# Substitutions in a minibinder against a 16S rRNA methyltransferase

The target was the 16S rRNA (Guanine966-N2)-methyltransferase from Sphingomonadaceae: MRIIAGKWRSRVIAAPPTPSTRPTADRTRETLFSMLASRIGSLEELAVADLFAGSGALAFEALSRGAGGATLVETDAAARKTILANAAALGVEVKLLAGSALRLPPVTTPFDLVFADPPYAAGSGDAVRDAVEQAGWLAPGGWLAIETARGEKVAPGRLRLDAERDTGPARITLLQG

The starting design was a 63-residue minibinder: SLLEVFKKYGISEEEAKENIEMHYKAYQYLAETQVDYTASDFISIMINIAYNMYLENKEKEEQ

A model of the two together, with the target as the first chain:
Amino acid sequence: MRIIAGKWRSRVIAAPPTPSTRPTADRTRETLFSMLASRIGSLEELAVADLFAGSGALAFEALSRGAGGATLVETDAAARKTILANAAALGVEVKLLAGSALRLPPVTTPFDLVFADPPYAAGSGDAVRDAVEQAGWLAPGGWLAIETARGEKVAPGRLRLDAERDTGPARITLLQG
Amino acid sequence: SLLEVFKKYGISEEEAKENIEMHYKAYQYLAETQVDYTASDFISIMINIAYNMYLENKEKEEQ
């Protein structure tokens, strides 16, 4: 995988170590960050969370584009080693949590930008949105980007639905706190 | 050798050496600071990178 833009543009990072989930396509990442640029402009100094981090591709892309820091959640031990290897190769430190994104611990400072790319299953987007709201992980006015299978609707709960964008087999749902 | 793996995947010697060197420095850091990070983990990461670069190049050739 290659970082698309920012200070690490074109840098190669390791992909997720298991083929158990579909890979995030370069086109899906490009579409997501184009949508974010349109709404936020700059990612400079934003606090980012990546709830189904895999190799950390979304978090590292945000950091490359100027994000101030990233917290990554990943249940798989091999995937966490991949995240650490990518972070060390880029010369960046990240906070890495081993738990489930569906049972997030509370945080002192909520995140400005939260990514979630759960396994494709009915209701996975709703479960993630619930978990984020319950844990208080999204700052007021912050953005939650959820990737699901094409055509899956994510109920906004207490958040504002900003956009739904289909890109190949995936759908990006943007919610704002 | 790792260089031979990268060459097998059609990756230039220059790009292969750059990636191996960068990740070897990362491995040295992780082996010093992480109890459960080994030479086997480093090898697995490098094979992962080489294979994914191969897939990326294959996609470009098919377009």

The target site combined a helix running from K81 to A89, rich in exposed alanines, with strand residues R2 and R11 to I13 and the loop from A14 to P17. The binder's second helix lay against the target helix, while its third reached across to the strands and loop.

All structures and binding outcomes here were computed, and none was measured experimentally. Each variant was built from and compared with the working design, the best one up to that point.

## A26F

A26F ranked far lower than the starting design. The binder's alanine had nestled against target A88 and A89, and with phenylalanine the complex could not be modelled reliably. There was probably no room for a ring where the helices met so closely.

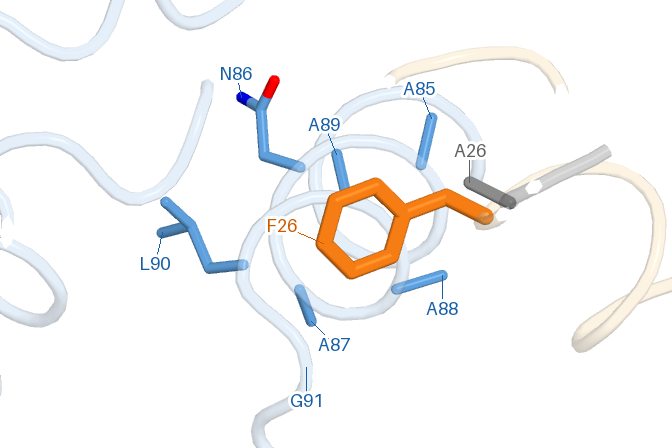
A26F overlaid on the earlier pose near target A88 and A89, with the old side chain gray, the new one orange and target residues blue. These views use one predicted model apiece and draw its polar contacts as dashes; only those that persist from model to model count as bonds in the text.

## H23Y+E32K+K60R

H23Y+E32K+K60R was a better predicted binder and became the working design. Histidine had touched only target A89, whereas tyrosine lay across A85, N86 and A89 and hydrogen-bonded to N86.

Binder position 32 had no lasting target contact either way, R60 came near the like charge of target R2, and binder I45 eased away from target A14. The tyrosine is therefore the likeliest contributor, although it was not tested alone.

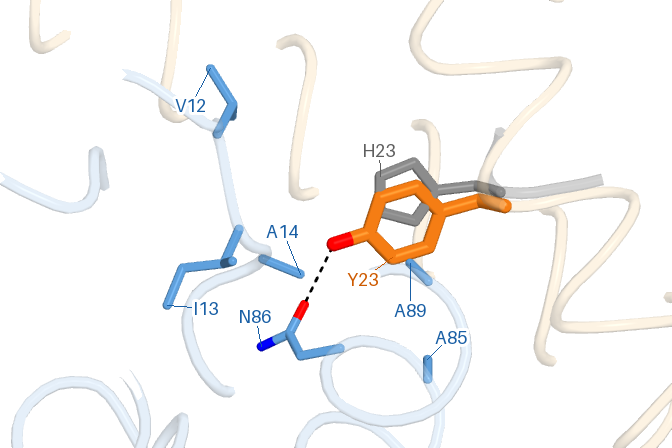
H23Y beside target A85, N86 and A89.

## M22E+Y23A+N52F

M22E+Y23A+N52F underperformed badly in silico, leaving the binder's placement uncertain. It removed the tyrosine's ring and hydroxyl, replaced a methionine resting on target R11, and enlarged a residue that had grazed target M1 and A15. Any of these could have contributed.

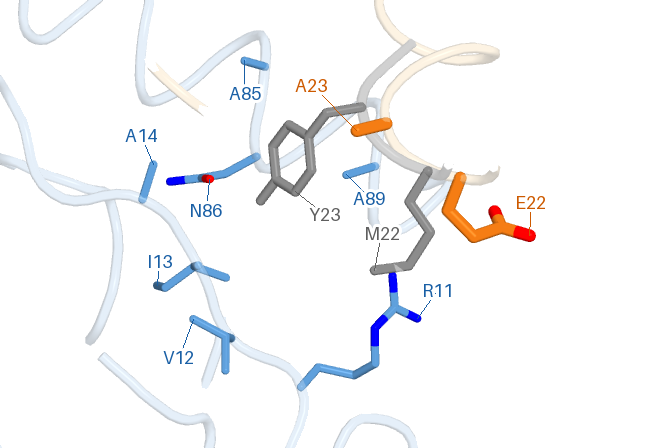
Y23A and M22E with target R11, A85, N86 and A89.

## Y23R

Y23R alone was predicted to weaken binding greatly. Arginine kept the contact with target A89 and the hydrogen bond to N86, and added bonds to the V12 and A85 backbones. However, the ring's packing on target A85 and N86 disappeared, as did that of binder M22 on target R11. Extra hydrogen bonds apparently could not replace a flat aromatic surface.

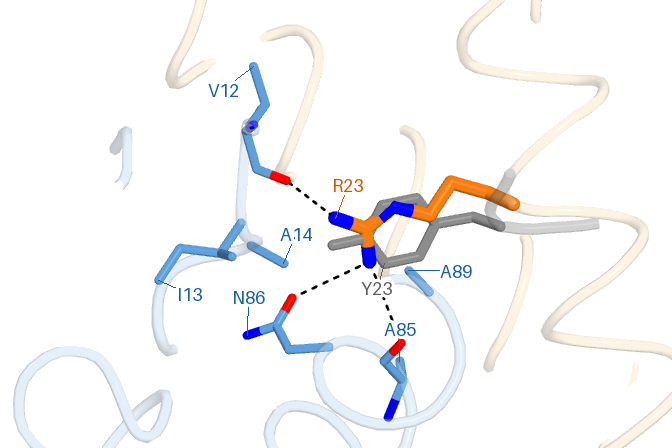
Y23R among target V12, A85, N86 and A89.

## D41S

D41S ranked lower. Aspartate had rested against target K81 and formed a salt bridge with it, while the shorter, neutral serine scarcely reached it. Binder I45 regained its contact with target A14, but that seemingly did not make up for the lost charge pair.

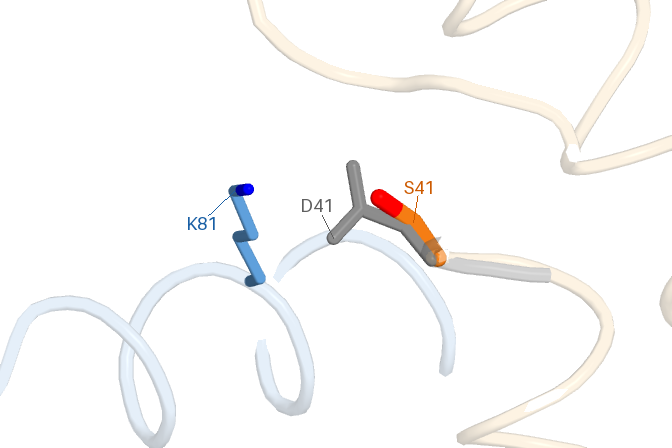
D41S facing target K81.

## Y29H+I45F+M53G

Y29H+I45F+M53G gave a much poorer predicted binder, with no dependable docking arrangement. Glycine removed the side chain that had covered target V12, and phenylalanine may have crowded target A14, T82 and A85, which isoleucine had brushed. Binder Y29 had only skimmed target A88 and E93. The individual effects could not be separated.

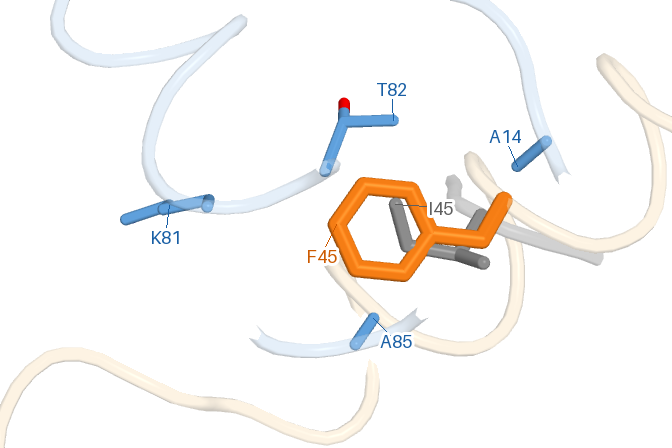
I45F near target A14, K81, T82 and A85.

## Y37M+N48W+M53K

With Y37M+N48W+M53K, the design ranked far lower. Methionine preserved the contact with target K81. Tryptophan spread over target A15 to P17 but gave up asparagine's hydrogen bond to the A15 backbone, which binder N52 picked up.

Lysine still touched target V12 but brought positive charge near target R2, and binder E59 now sat near the similarly negative target D26. Repulsion may have outweighed the added packing.

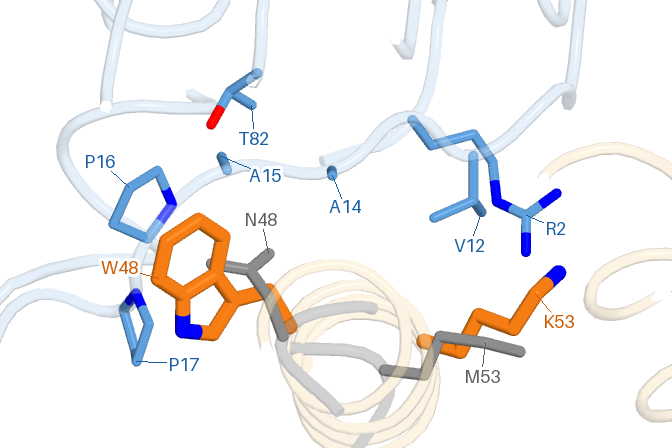
N48W and M53K with target R2, V12 and A14 to P17.

## L30R

L30R sharply underperformed in silico. Leucine had covered the nonpolar patch of target L84, A85 and A88, and the arginine variant found no convincing placement. Burying a charge there without a partner was probably too costly.

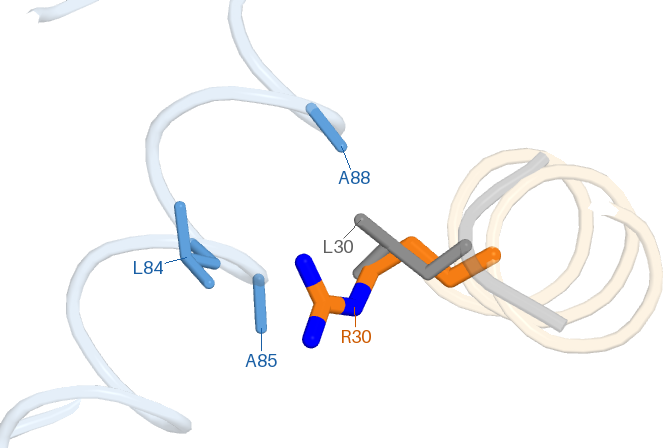
L30R at target L84, A85 and A88.

## A26K+L30V+Y37Q

A26K+L30V+Y37Q was predicted to weaken binding severely, and its complex was unreliable. All three positions had leaned on the target helix. Lysine plausibly crowded target A88 and A89, valine offered less reach toward L84, and glutamine removed the ring beside K81.

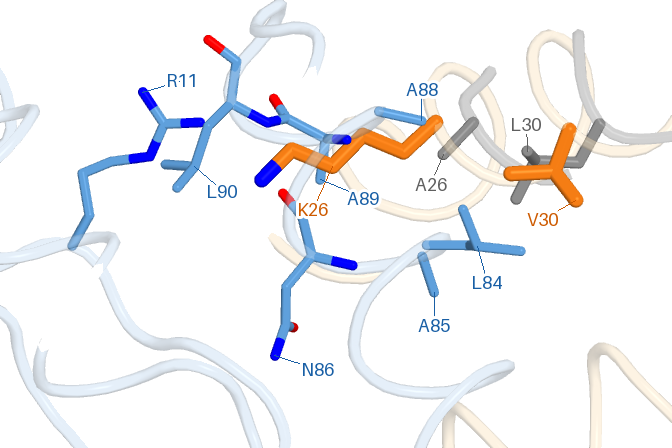
L30V and A26K superimposed on the earlier pose, by target L84, A85, A88 and A89.

## A26G+L30D+I49S

A26G+L30D+I49S ranked far lower and could not be positioned with confidence. Together the substitutions stripped away nonpolar surface that had met the target helix and target A14. Glycine may also have destabilized the binder's own helix.

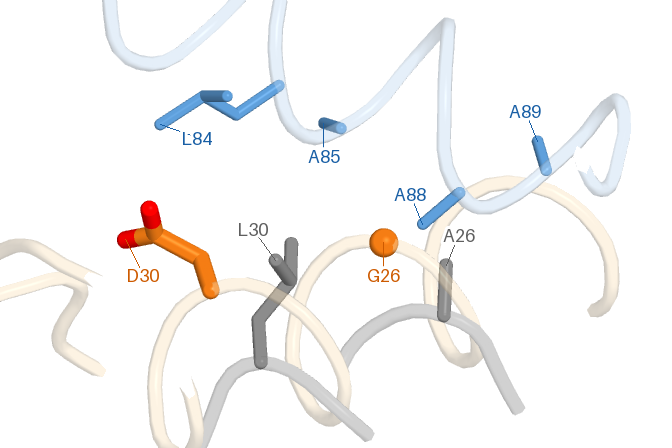
L30D and A26G opposite target L84, A85, A88 and A89.

## I49M

I49M outperformed the working design in silico and was carried forward. Isoleucine had contacted target A14, and the longer, unbranched methionine reached V12 as well.

Neighbouring contacts shifted too. Binder Y23 gained a hydrogen bond to the target V12 backbone, while binder N48 gained one to the target P16 backbone and moved its packing from A15 to P17. Target R2 lost its salt bridge with binder E56, but also its unfavorable proximity to binder R60. Methionine seems to have let the binder settle better along the strand and loop.

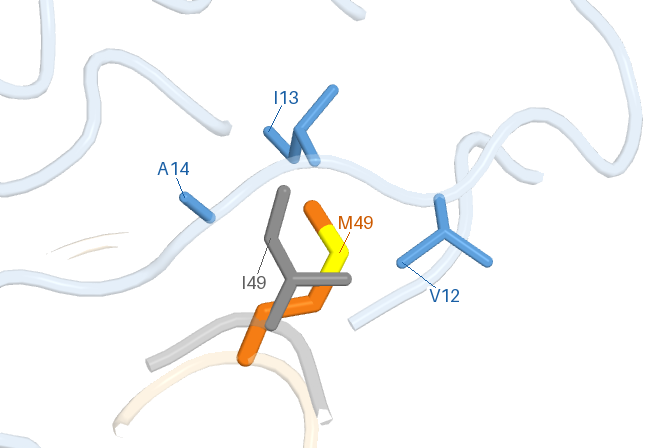
I49M against target V12, I13 and A14.

## M49L

M49L was a poorer predicted binder. Leucine touched target I13 in addition to V12 and A14, yet binder Y23 and N48 lost their hydrogen bonds to the target backbone. Both the salt bridge and the like-charge approach at target R2 returned. How this side chain seated its neighbours may have mattered more than how much it touched.

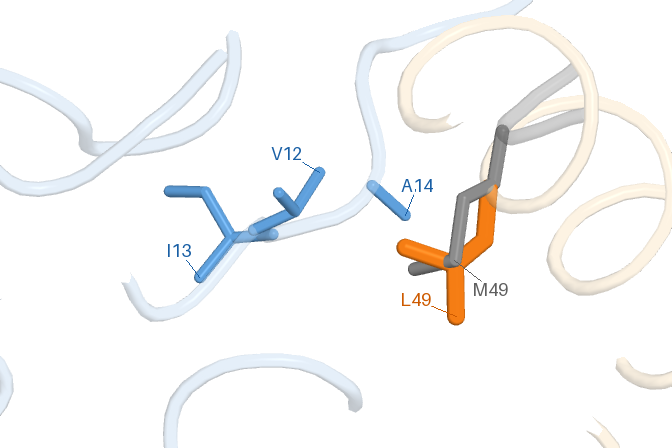
M49L alongside target V12, I13 and A14.

## Q34M

Q34M left the ranking essentially unchanged and was not kept. Both side chains lay against target L84, suggesting that this binder loop position gained little from being more hydrophobic.

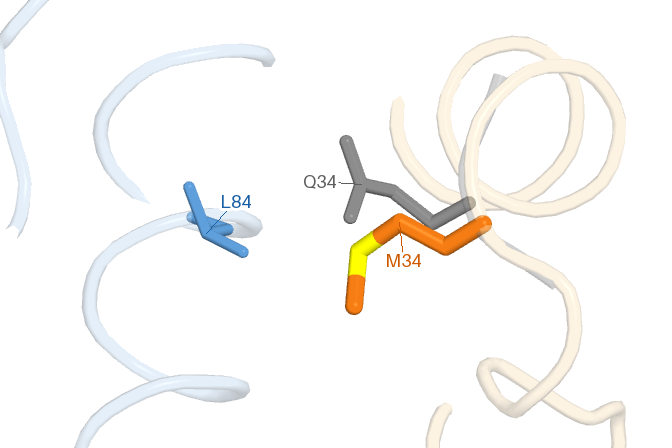
Q34M next to target L84.

## D41L+I45M+E59D

D41L+I45M+E59D ranked much lower, without a trustworthy model of the complex. Leucine could not form the salt bridge to target K81, a likely cost given D41S. Binder I45 had made only glancing contacts and E59 no stable ones, but their replacements may have deepened the drop.

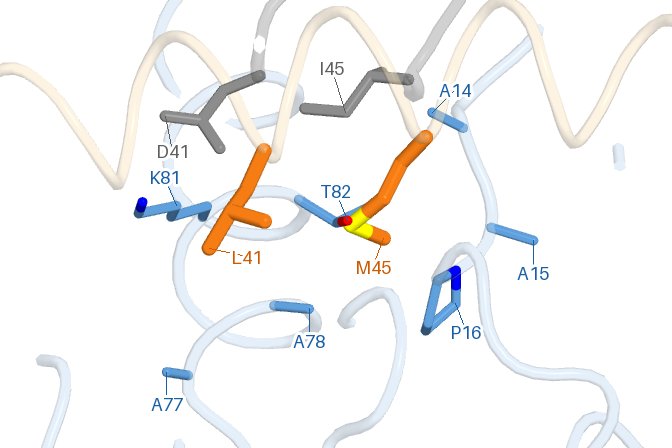
D41L and I45M placed on the earlier pose, near target A14, K81 and T82.

## N48L

N48L performed about as well in silico as the working design, which retained asparagine. Leucine exchanged hydrogen bonds to the target A15 and P16 backbones for nonpolar contact with P16, while still touching P17. The two ways of engaging the loop appeared roughly equivalent.

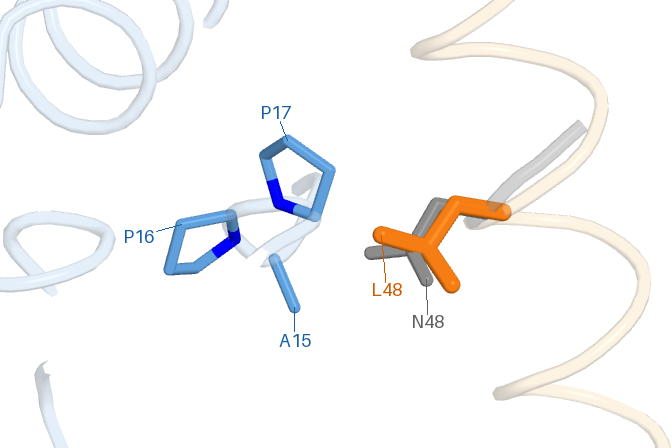
N48L by target A15, P16 and P17.

## M22Q+Y23T+A26L

M22Q+Y23T+A26L was a far poorer predicted binder, and its position on the target was unresolved. Binder M22 had been only lightly in touch with target R11. The likelier causes were losing tyrosine's packing and hydrogen bonds and forcing leucine against target A88 and A89.

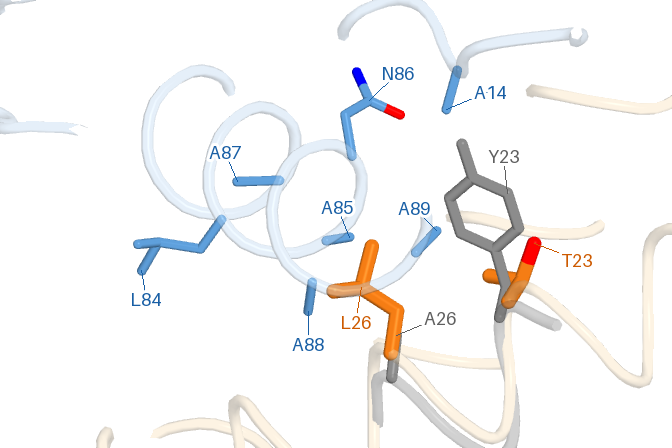
Y23T and A26L mapped onto the earlier pose, with target A14 and L84 to A89.

## The final design

The best design carried H23Y+E32K+I49M+K60R. It ranked far higher than the start, and its interface was predicted with confidence.

Its sequence was: SLLEVFKKYGISEEEAKENIEMYYKAYQYLAKTQVDYTASDFISIMINMAYNMYLENKEREEQ

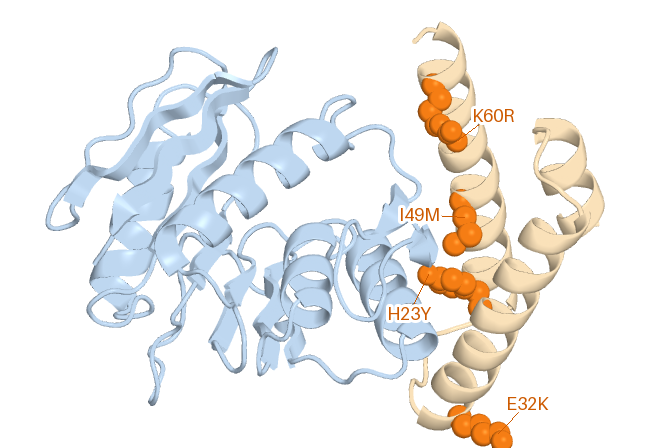
The final complex, with the target pale blue, the binder pale orange and side chains that differ from the start as orange spheres.

## What this target wants from a binder

Against the target helix, the predictions favor a close, largely nonpolar fit: tyrosine at binder position 23 for packing and hydrogen bonding, a small alanine at 26, and leucine at 30. They also favor aspartate at 41 to pair with target K81.

Along the target strand and loop, they prefer methionine at binder position 49 to isoleucine or leucine. Position 48 accepted asparagine or leucine, and 34 glutamine or methionine. Binder Y37, I45 and M53 were changed only in combinations, so their individual importance remains uncertain.

The predictions argue against bulk at binder position 26, arginine at 23 or 30, and losing the negative charge at 41. Added contacts alone were a poor guide, since several variants that gained them disturbed others and ranked lower.